Designing a helical minibinder against a bacterial SH3 domain

A binder for this site has to satisfy two kinds of chemistry at once. Much of the surface is greasy and aromatic, with a tryptophan and two tyrosines offering broad faces to pack against. Beside them, an acidic glutamate sits next to a proline, where a purely hydrophobic partner would leave a negative charge unanswered. The binder must therefore bury nonpolar area and place polar or charged groups close by, all from a few helix positions. The target was an SH3 domain-containing protein from the Bacillus cereus group, and SH3 domains are small folds built mainly of beta strands. The two chains were as follows.

Target sequence: RGETAVFILNMLQVIETGSVQKGIGTAEINGIGVNVRSGAGAGYLVVRKASKGEKVTVYEEKNGWLRIGTDEWIYNEPSYIVYKKDGN
Starting binder sequence, 89 residues: MSERKRKEAVKELAGIVLQFAPGIPHKTRMKIAEKVLLVAEIYEPPPEVLMEVMIREMKKYIPNLRMSASERREMLEKLRRFLKKLRAQ

The two are predicted to dock like this:
Amino acid sequence: RGETAVFILNMLQVIETGSVQKGIGTAEINGIGVNVRSGAGAGYLVVRKASKGEKVTVYEEKNGWLRIGTDEWIYNEPSYIVYKKDGN
Amino acid sequence: MSERKRKEAVKELAGIVLQFAPGIPHKTRMKIAEKVLLVAEIYEPPPEVLMEVMIREMKKYIPNLRMSASERREMLEKLRRFLKKLRAQ
């Protein structure tokens, strides 16, 4: 009903807002063959390949790796990735 | 890659650093080699890109490093051979 529909919409909006993490920067994929891995390391499973020209939000830095999504990490090598950290 | 093969790869890359930037201390040459190997494994780059990575890392320690065209060509050939061996495993 009306009150139930408003509650459901509010819950969905909270879920969307609550799942949105503020990024710490942006990265553009500037090379071919960039693997997106499930963790911050060369030993983690490749979960997808990033396309050249793809622009992603970076949420975390760890030992040269950038987290660009849930269980999605790329290695920040300047020959392949243009990473711009928000602010200084 | 096995620990033995990784150690051999790092030594080979550190030897290339020594040849073209002999003023870089041994400990630092090993660190550069480890970084170059990591890029080689993660991105499987062409030799030209791997050479750019190595030169970039060397310049962190010798900012005014200059290499002649013949030196760059020789380094490129050594890295091409290195990558061929690495990928044959």

On the target, the site included Arg37, Trp65, Tyr75 and Ile81 in strands, and Val34, Ala42, Glu77, Pro78 and Tyr80 in loops. In the starting design, the binder's helix 2 supplied most of the contacts. Its Lys35 and Leu38 packed on target Tyr75, Val39 on Glu77, and Ile42 on Trp65 and Tyr75. Binder Tyr43 packed on Val34, Tyr75, Glu77 and Tyr80, and its side chain hydrogen-bonded to the backbone of Tyr75. From helix 3, binder Arg56 formed a salt bridge with Glu77 and packed on Pro78. The structures and the outcomes below were all computed: nothing was measured in a laboratory, and each effect was called from how a structure prediction model scored the interface. The starting design served as the first parent, and each variant was compared with the parent of its time.

The first variant carried Y43L, in helix 2 of the binder. Predicted affinity was far lower, and the parent was kept. Tyr43 had packed on four target residues and bonded to the Tyr75 backbone, whereas the model found no reliable placement for Leu43. Leucine is nonpolar and cannot make a side-chain hydrogen bond, which may account for part of the loss.

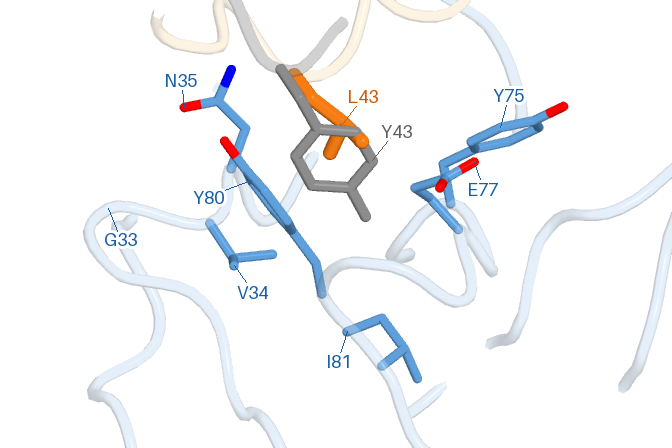
Close-up of Y43L, with the old side chain in gray, the new one in orange and target residues, including Val34, Tyr75, Glu77 and Tyr80, in blue. The close-ups each come from a single predicted structure, whose polar contacts are dashed; only those that persist from model to model count as bonds in the text.

The next variant combined Y43F with V49I and R56W, the latter two in helix 3. Predicted affinity decreased greatly, and the parent stayed in place. Phe43 kept the aromatic ring but lost the hydroxyl, and Trp56 gave up the positive charge that had faced target Glu77. Val49 had only grazed Ser79 and Tyr80. None of the three new side chains was placed with confidence, and the result cannot be assigned to any one of them.

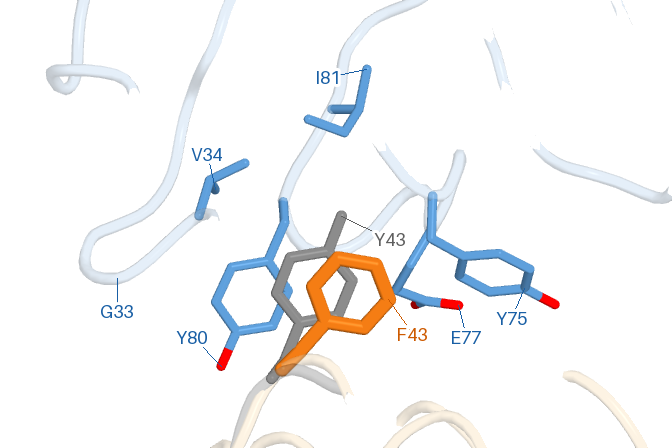
Close-up of Y43F laid onto the earlier design's pose, with target residues Val34, Tyr75, Glu77 and Tyr80.

V49T was then tested alone. It was predicted to be harmless, with affinity essentially unchanged, and the parent was retained. Val49 had lain at the edge of the interface, in slight contact with target Ser79 and Tyr80, while Thr49 packed more fully on Tyr80. The extra contact brought no visible gain, so this position appeared tolerant of a small polar side chain.

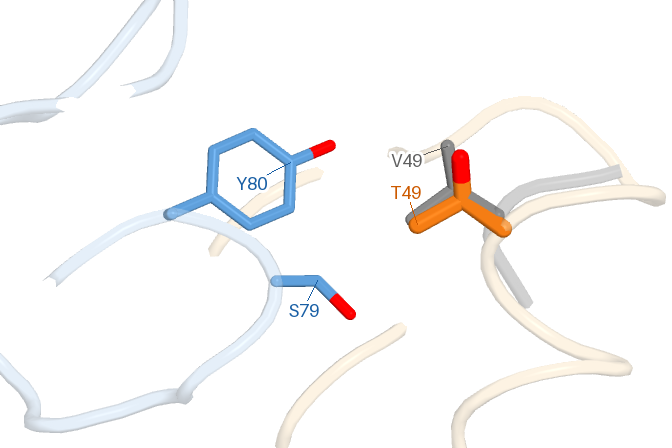
Close-up of V49T, with target residues Ser79 and Tyr80.

Y43M returned to the central tyrosine. Predicted affinity was lower, though the drop was not among the large ones, and the parent was unchanged. Met43 still packed on target Val34, Tyr75, Glu77 and Tyr80, but the hydrogen bond to the Tyr75 backbone was gone. Nearby, binder Lys35 exchanged its packing on Tyr75 for a hydrogen bond, and the backbone of binder Ile42 gained hydrogen bonds to target Asn35 and Arg37. These gains did not make up the difference, which suggests that the lost tyrosine bond mattered.

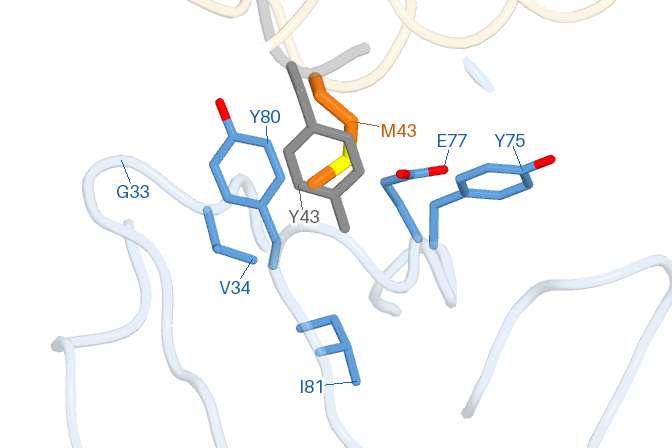
Close-up of Y43M, with target residues Val34, Tyr75, Glu77 and Tyr80.

The following variant paired K35R in helix 2 with R56Y in helix 3. The pair was predicted to be very harmful, and the parent was kept. Lys35 had packed on target Tyr75, and Arg56 had paired with Glu77 while packing on Pro78. Neither replacement was given a dependable position. K35R preserved the positive charge and R56Y removed one, so the loss of the salt bridge is a plausible contributor, but the pair does not separate the two effects.

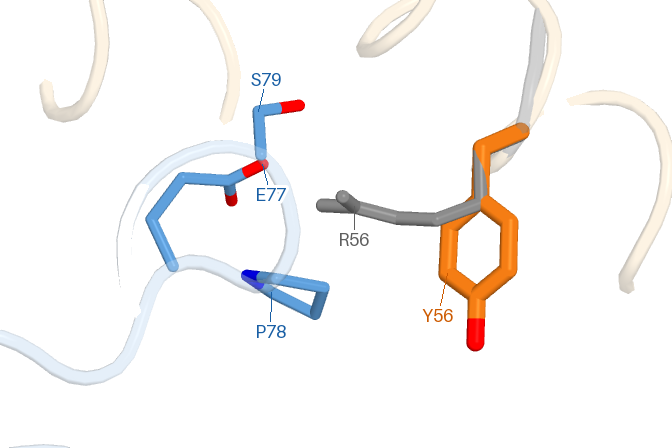
Close-up of R56Y laid onto the earlier design's pose, with target residues Glu77, Pro78 and Ser79.

Y43I was tried next. Predicted affinity fell sharply, and the parent remained. As with leucine, the model could not settle the new side chain, so its contacts cannot be compared with those of Tyr43. Isoleucine is smaller than tyrosine and has no polar group, which again fits a need for both the ring and the hydroxyl.

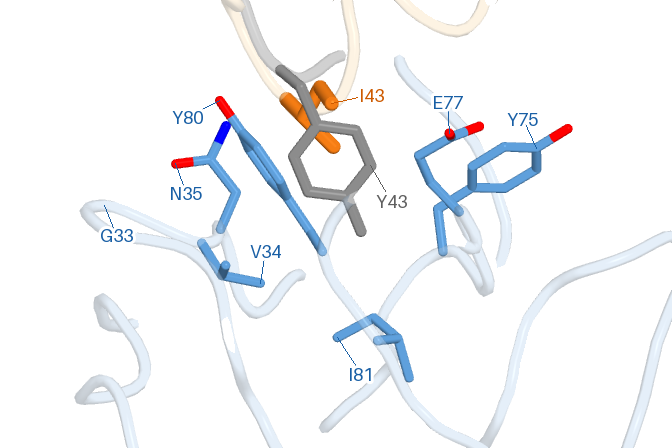
Close-up of Y43I, with target residues Val34, Tyr75, Glu77 and Tyr80.

A further variant joined Y43M to V49F. Predicted affinity was far lower than the parent's, and the parent was not replaced. Y43M alone had cost less and had kept its packing, whereas here neither Met43 nor Phe49 was confidently placed. Adding Phe49 to Met43 therefore appeared to do further harm, perhaps because the bulky ring was hard to fit beside target Ser79 and Tyr80.

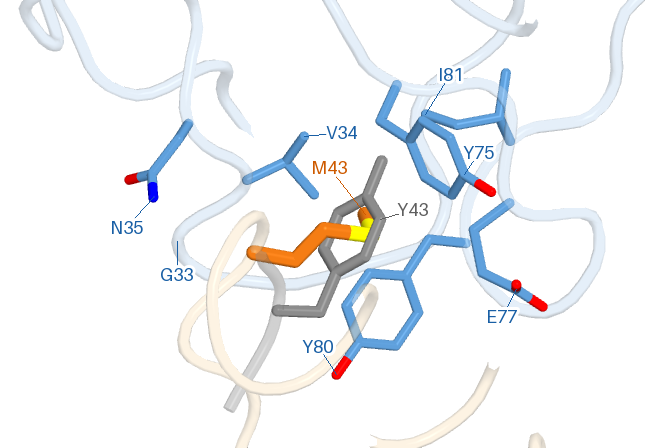
Close-up of Y43M from the variant that also carried V49F, with target residues Val34, Tyr75, Glu77 and Tyr80.

I42N changed the neighbouring helix 2 position. It was predicted to be strongly harmful, and the parent was kept. Ile42 had packed on target Trp65 and Tyr75, and no trustworthy position was found for Asn42. Asparagine is polar, a likely mismatch for a spot between two aromatic side chains.

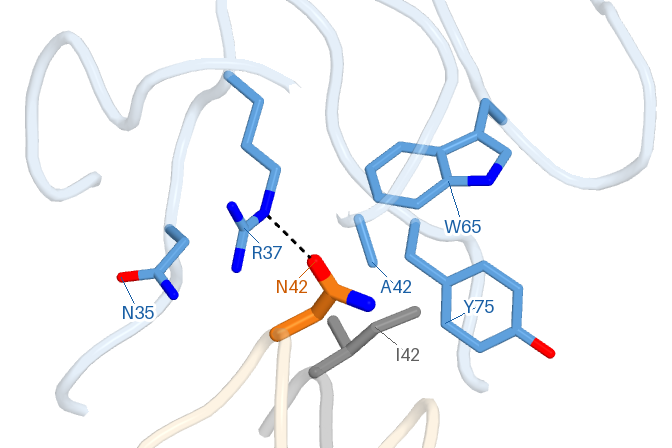
Close-up of I42N, with target residues Arg37, Ala42, Trp65 and Tyr75.

K35V replaced the lysine near the start of the helix 2 contact surface. Predicted affinity decreased, by a moderate margin, and the parent stayed. Lys35 had packed on target Tyr75, but Val35 made only slight contact with it. The shorter side chain probably reached the tyrosine less well.

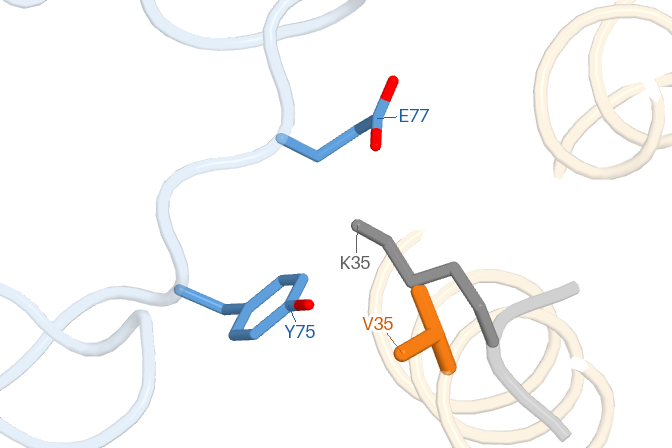
Close-up of K35V, with target residues Tyr75 and Glu77.

R56Q tested the helix 3 arginine by itself. Predicted affinity was much lower, and the parent was retained. Arg56 had formed the salt bridge with target Glu77 and packed on Pro78; Gln56 had no confident placement. Glutamine is polar but uncharged, so the result is consistent with a need for positive charge opposite Glu77.

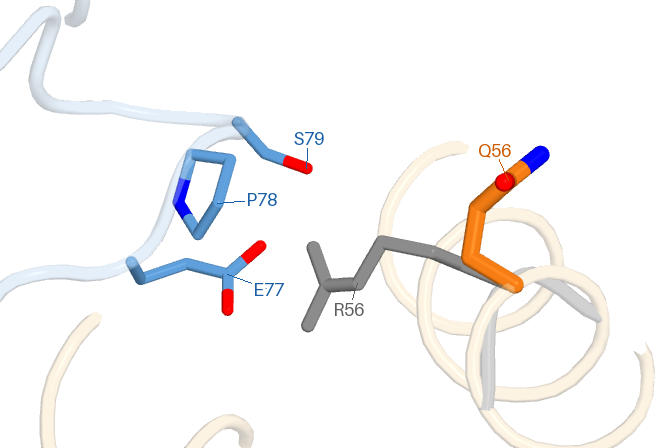
Close-up of R56Q laid onto the earlier design's pose, with target residues Glu77, Pro78 and Ser79.

Y43G removed nearly the whole side chain at position 43. A large decrease in predicted affinity followed, and the parent was unchanged. Glycine has nothing with which to replace the packing on target Val34, Tyr75, Glu77 and Tyr80 or the side-chain hydrogen bond, and the model had no reliable view of the altered site.

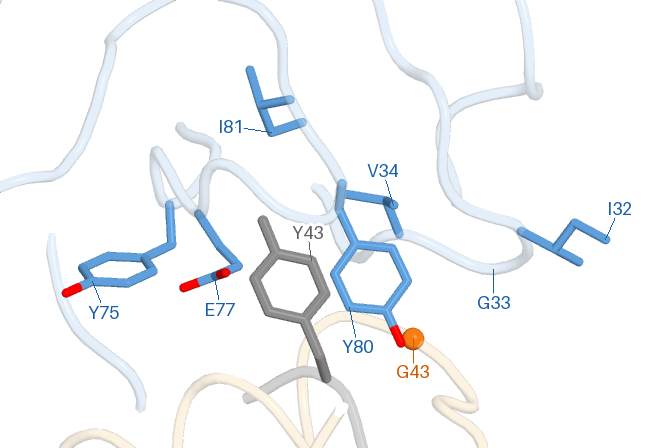
Close-up of Y43G, with target residues Val34, Tyr75, Glu77 and Tyr80.

R56P came next, again in helix 3. It was predicted to be highly harmful, and the parent was kept. The salt bridge with target Glu77 and the packing on Pro78 both depended on Arg56, and Pro56 could not be placed with confidence. Proline carries no charge and also tends to disrupt helices, so either property could have contributed.

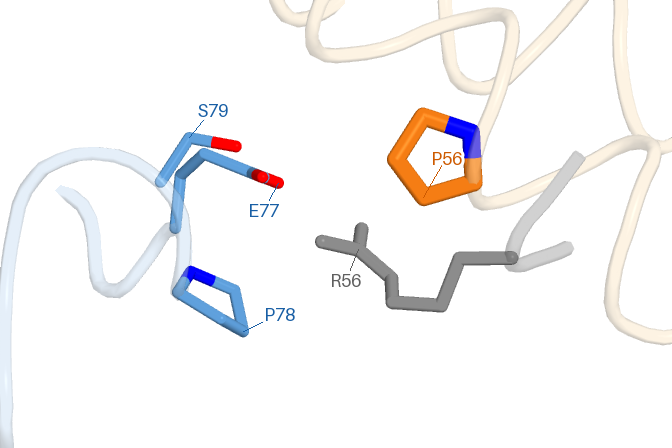
Close-up of R56P, with target residues Glu77, Pro78 and Ser79.

The next variant combined K35H and L38M, both in helix 2. Predicted affinity increased, and this variant became the new parent. Where Lys35 had only packed on target Tyr75, His35 did so and also hydrogen-bonded to Tyr75 and Glu77. Met38 extended the packing of Leu38 from Tyr75 to Trp65. Binder Ile42 also gained packing on Arg37, and Val53 on Glu77, although binder Glu57 now lay near the like-charged Glu77. The added polar and nonpolar contacts plausibly outweighed that cost, but the mutations were not tested separately.

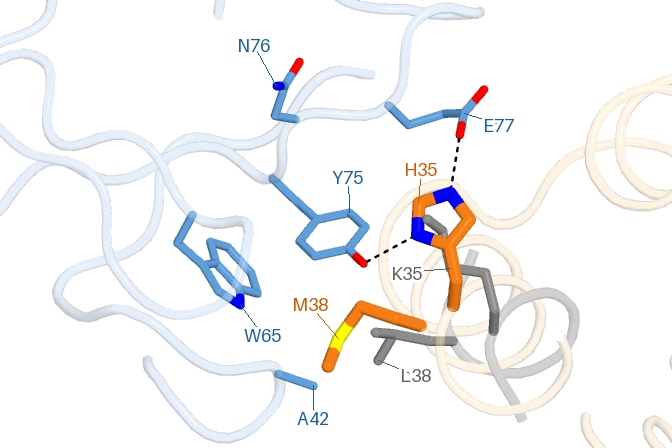
Close-up of K35H and L38M, with target residues Trp65, Tyr75 and Glu77.

V49T was repeated on this new parent. This time predicted affinity was higher, and the variant was carried forward. Val49 had been packing on target Tyr80, while Thr49 only brushed against it. The contacts therefore do not explain the gain, and the same mutation had been neutral on the starting design. Its effect seemed to depend on the surrounding sequence.

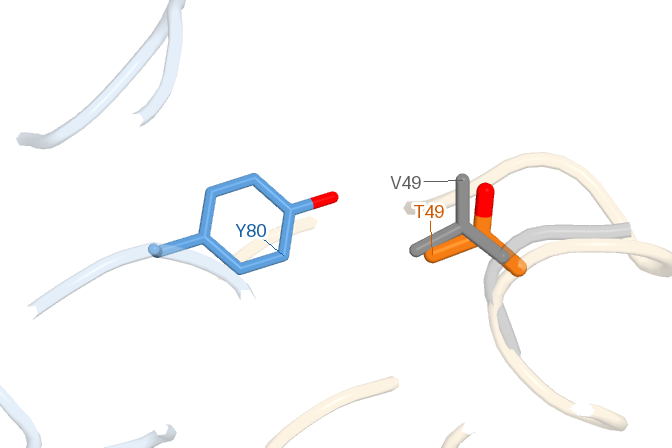
Close-up of V49T on the new parent, with target residue Tyr80.

Y43L was likewise tested again, now with His35, Met38 and Thr49 in place. Predicted affinity was again far lower, and the parent was kept. Tyr43 had retained its packing and its hydrogen bond to the Tyr75 backbone, and Leu43 once more lacked a dependable position. The improved surroundings did not compensate for a nonpolar side chain here.

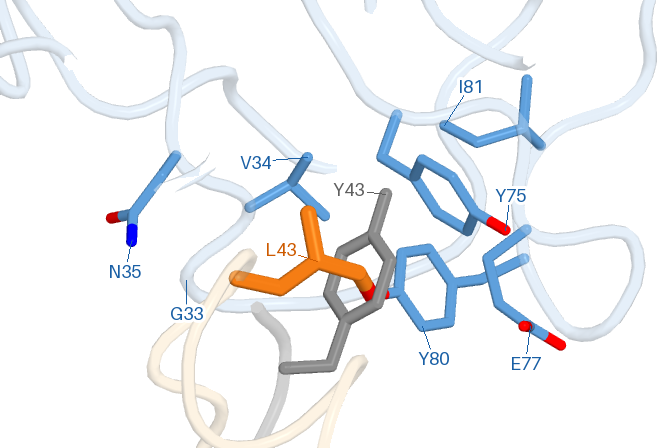
Close-up of Y43L on the later parent, with target residues Val34, Tyr75, Glu77 and Tyr80.

V39T altered the helix 2 position facing target Glu77. The mutation was predicted to be helpful, and its variant became the parent. Val39 had packed on Glu77, whereas Thr39 touched Glu77 and Tyr75 only lightly. Contact was lost rather than gained, so packing does not account for the improvement; a polar side chain may simply suit the space beside an acidic residue better.

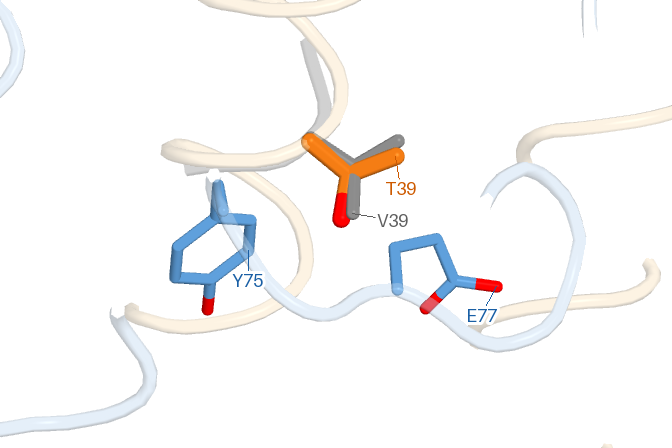
Close-up of V39T, with target residues Tyr75 and Glu77.

Y43W placed the largest aromatic side chain at position 43. Predicted affinity dropped by a wide margin, and the parent stayed as it was. Tyr43 had kept all its contacts, but Trp43 was not confidently positioned. Tryptophan is aromatic, so a ring alone was evidently not enough, and its greater bulk may have been a poor fit.

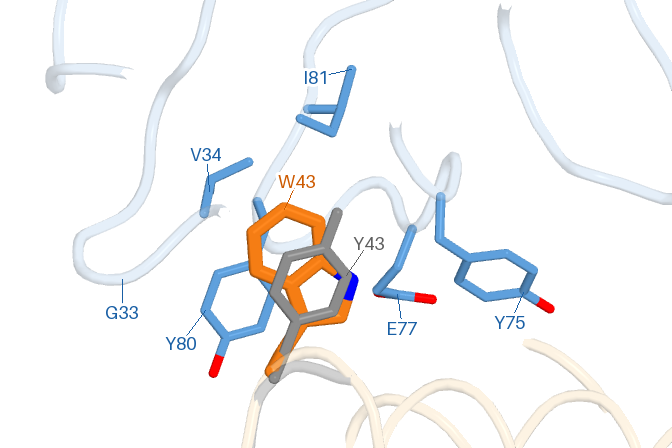
Close-up of Y43W laid onto the earlier design's pose, with target residues Val34, Tyr75, Glu77 and Tyr80.

Another variant brought together K7E in helix 1 and E41K and I42V in helix 2. Predicted affinity rose, and the variant was adopted as the parent. Residue 7 had no steady contact with the target before or after. Lys41 packed on target Ala42, which Glu41 had scarcely met. Val42 kept the packing on Ala42, Trp65 and Tyr75 but gave up that on Arg37. The firmer contact from Lys41 may have helped, though the three mutations were never separated.

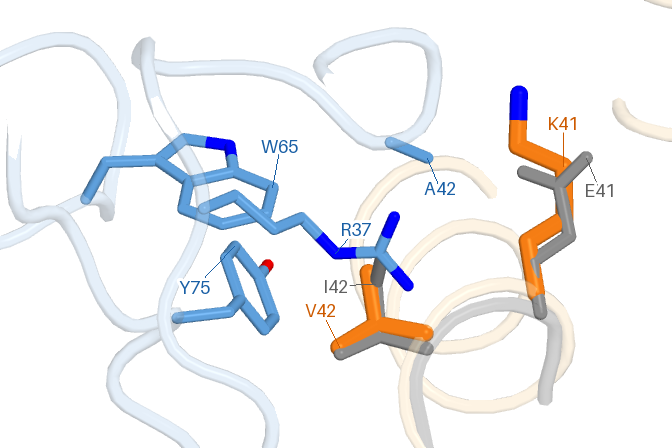
Close-up of I42V and E41K, with target residues Arg37, Ala42, Trp65 and Tyr75.

M38I and T39Q were then introduced together in helix 2. Predicted affinity was far lower, and the parent was kept. Met38 had packed on target Trp65 and Tyr75, and Thr39 had lightly touched Tyr75 and Glu77. Neither Ile38 nor Gln39 was reliably placed. Isoleucine is branched and less flexible than methionine, and glutamine is larger than threonine, but the pair does not show which change did the damage.

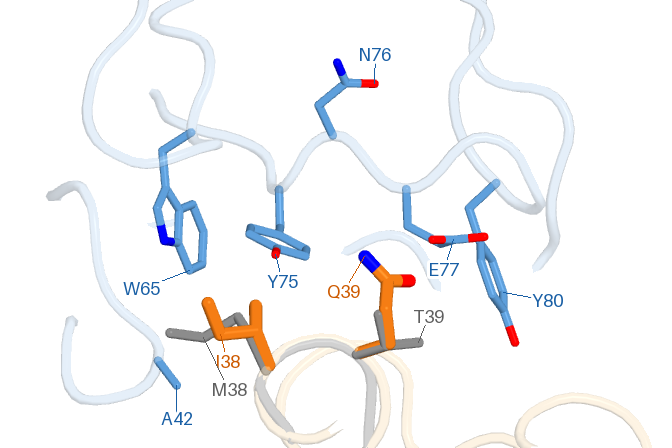
Close-up of M38I and T39Q laid onto the earlier design's pose, with target residues Trp65, Tyr75 and Glu77.

The best design overall was thus the parent carrying K7E, K35H, L38M, V39T, E41K, I42V and V49T. Its predicted affinity was far higher than that of the starting design, and its interface was modelled with confidence. Tyr43 and Arg56 had kept their original contacts throughout.

Final binder sequence: MSERKREEAVKELAGIVLQFAPGIPHKTRMKIAEHVLMTAKVYEPPPETLMEVMIREMKKYIPNLRMSASERREMLEKLRRFLKKLRAQ

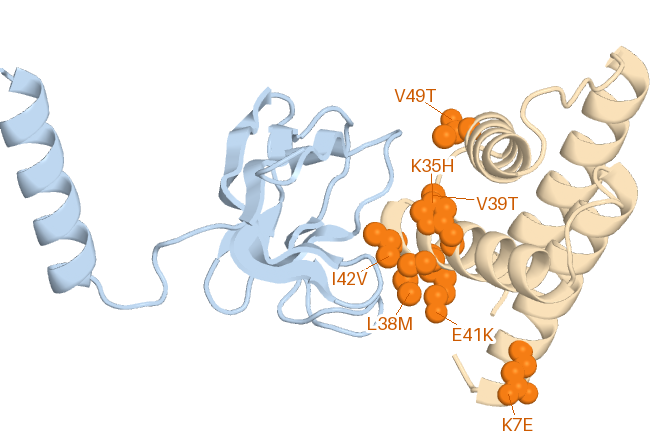
The whole final complex, with the target in pale blue, the binder in pale orange and the side chains that differ from the start as orange spheres.

Taken together, the predictions favored a binder that holds two positions fixed and tunes the rest around them. Position 43 called for tyrosine, which packed against target Val34, Tyr75, Glu77 and Tyr80 while bonding to the Tyr75 backbone. Leucine, isoleucine, glycine and tryptophan were each predicted to be very harmful there, and methionine less so. Phenylalanine was seen only in a failing combination. Position 56 called for arginine, to pair with the acidic Glu77 and pack on Pro78. Glutamine and proline each failed alone, and tyrosine and tryptophan appeared only in combinations that also fared badly.

Around these anchors, position 42 favored a branched nonpolar side chain against target Trp65 and Tyr75, either isoleucine or valine, and asparagine was to be avoided. At position 38, methionine reached both aromatic residues. At position 35, histidine could pack on Tyr75 and hydrogen-bond to Tyr75 and Glu77, while valine was a poor substitute for the original lysine. Histidine and methionine arrived together, however, so their separate values remain open. Lysine at position 41 offered packing on Ala42, with the same caution about its companions.

At the margins, the predictions favored threonine at position 39, and at position 49 once the neighbouring sequence had changed, even though neither gain came with more contact. A bulky phenylalanine at position 49 looked unwise. In general, this target appeared to want nonpolar side chains over its tryptophan and tyrosines, a positive charge facing its glutamate, and small polar side chains at the edges, and a design that trades away the tyrosine or the arginine is expected to lose more than contacts elsewhere can restore.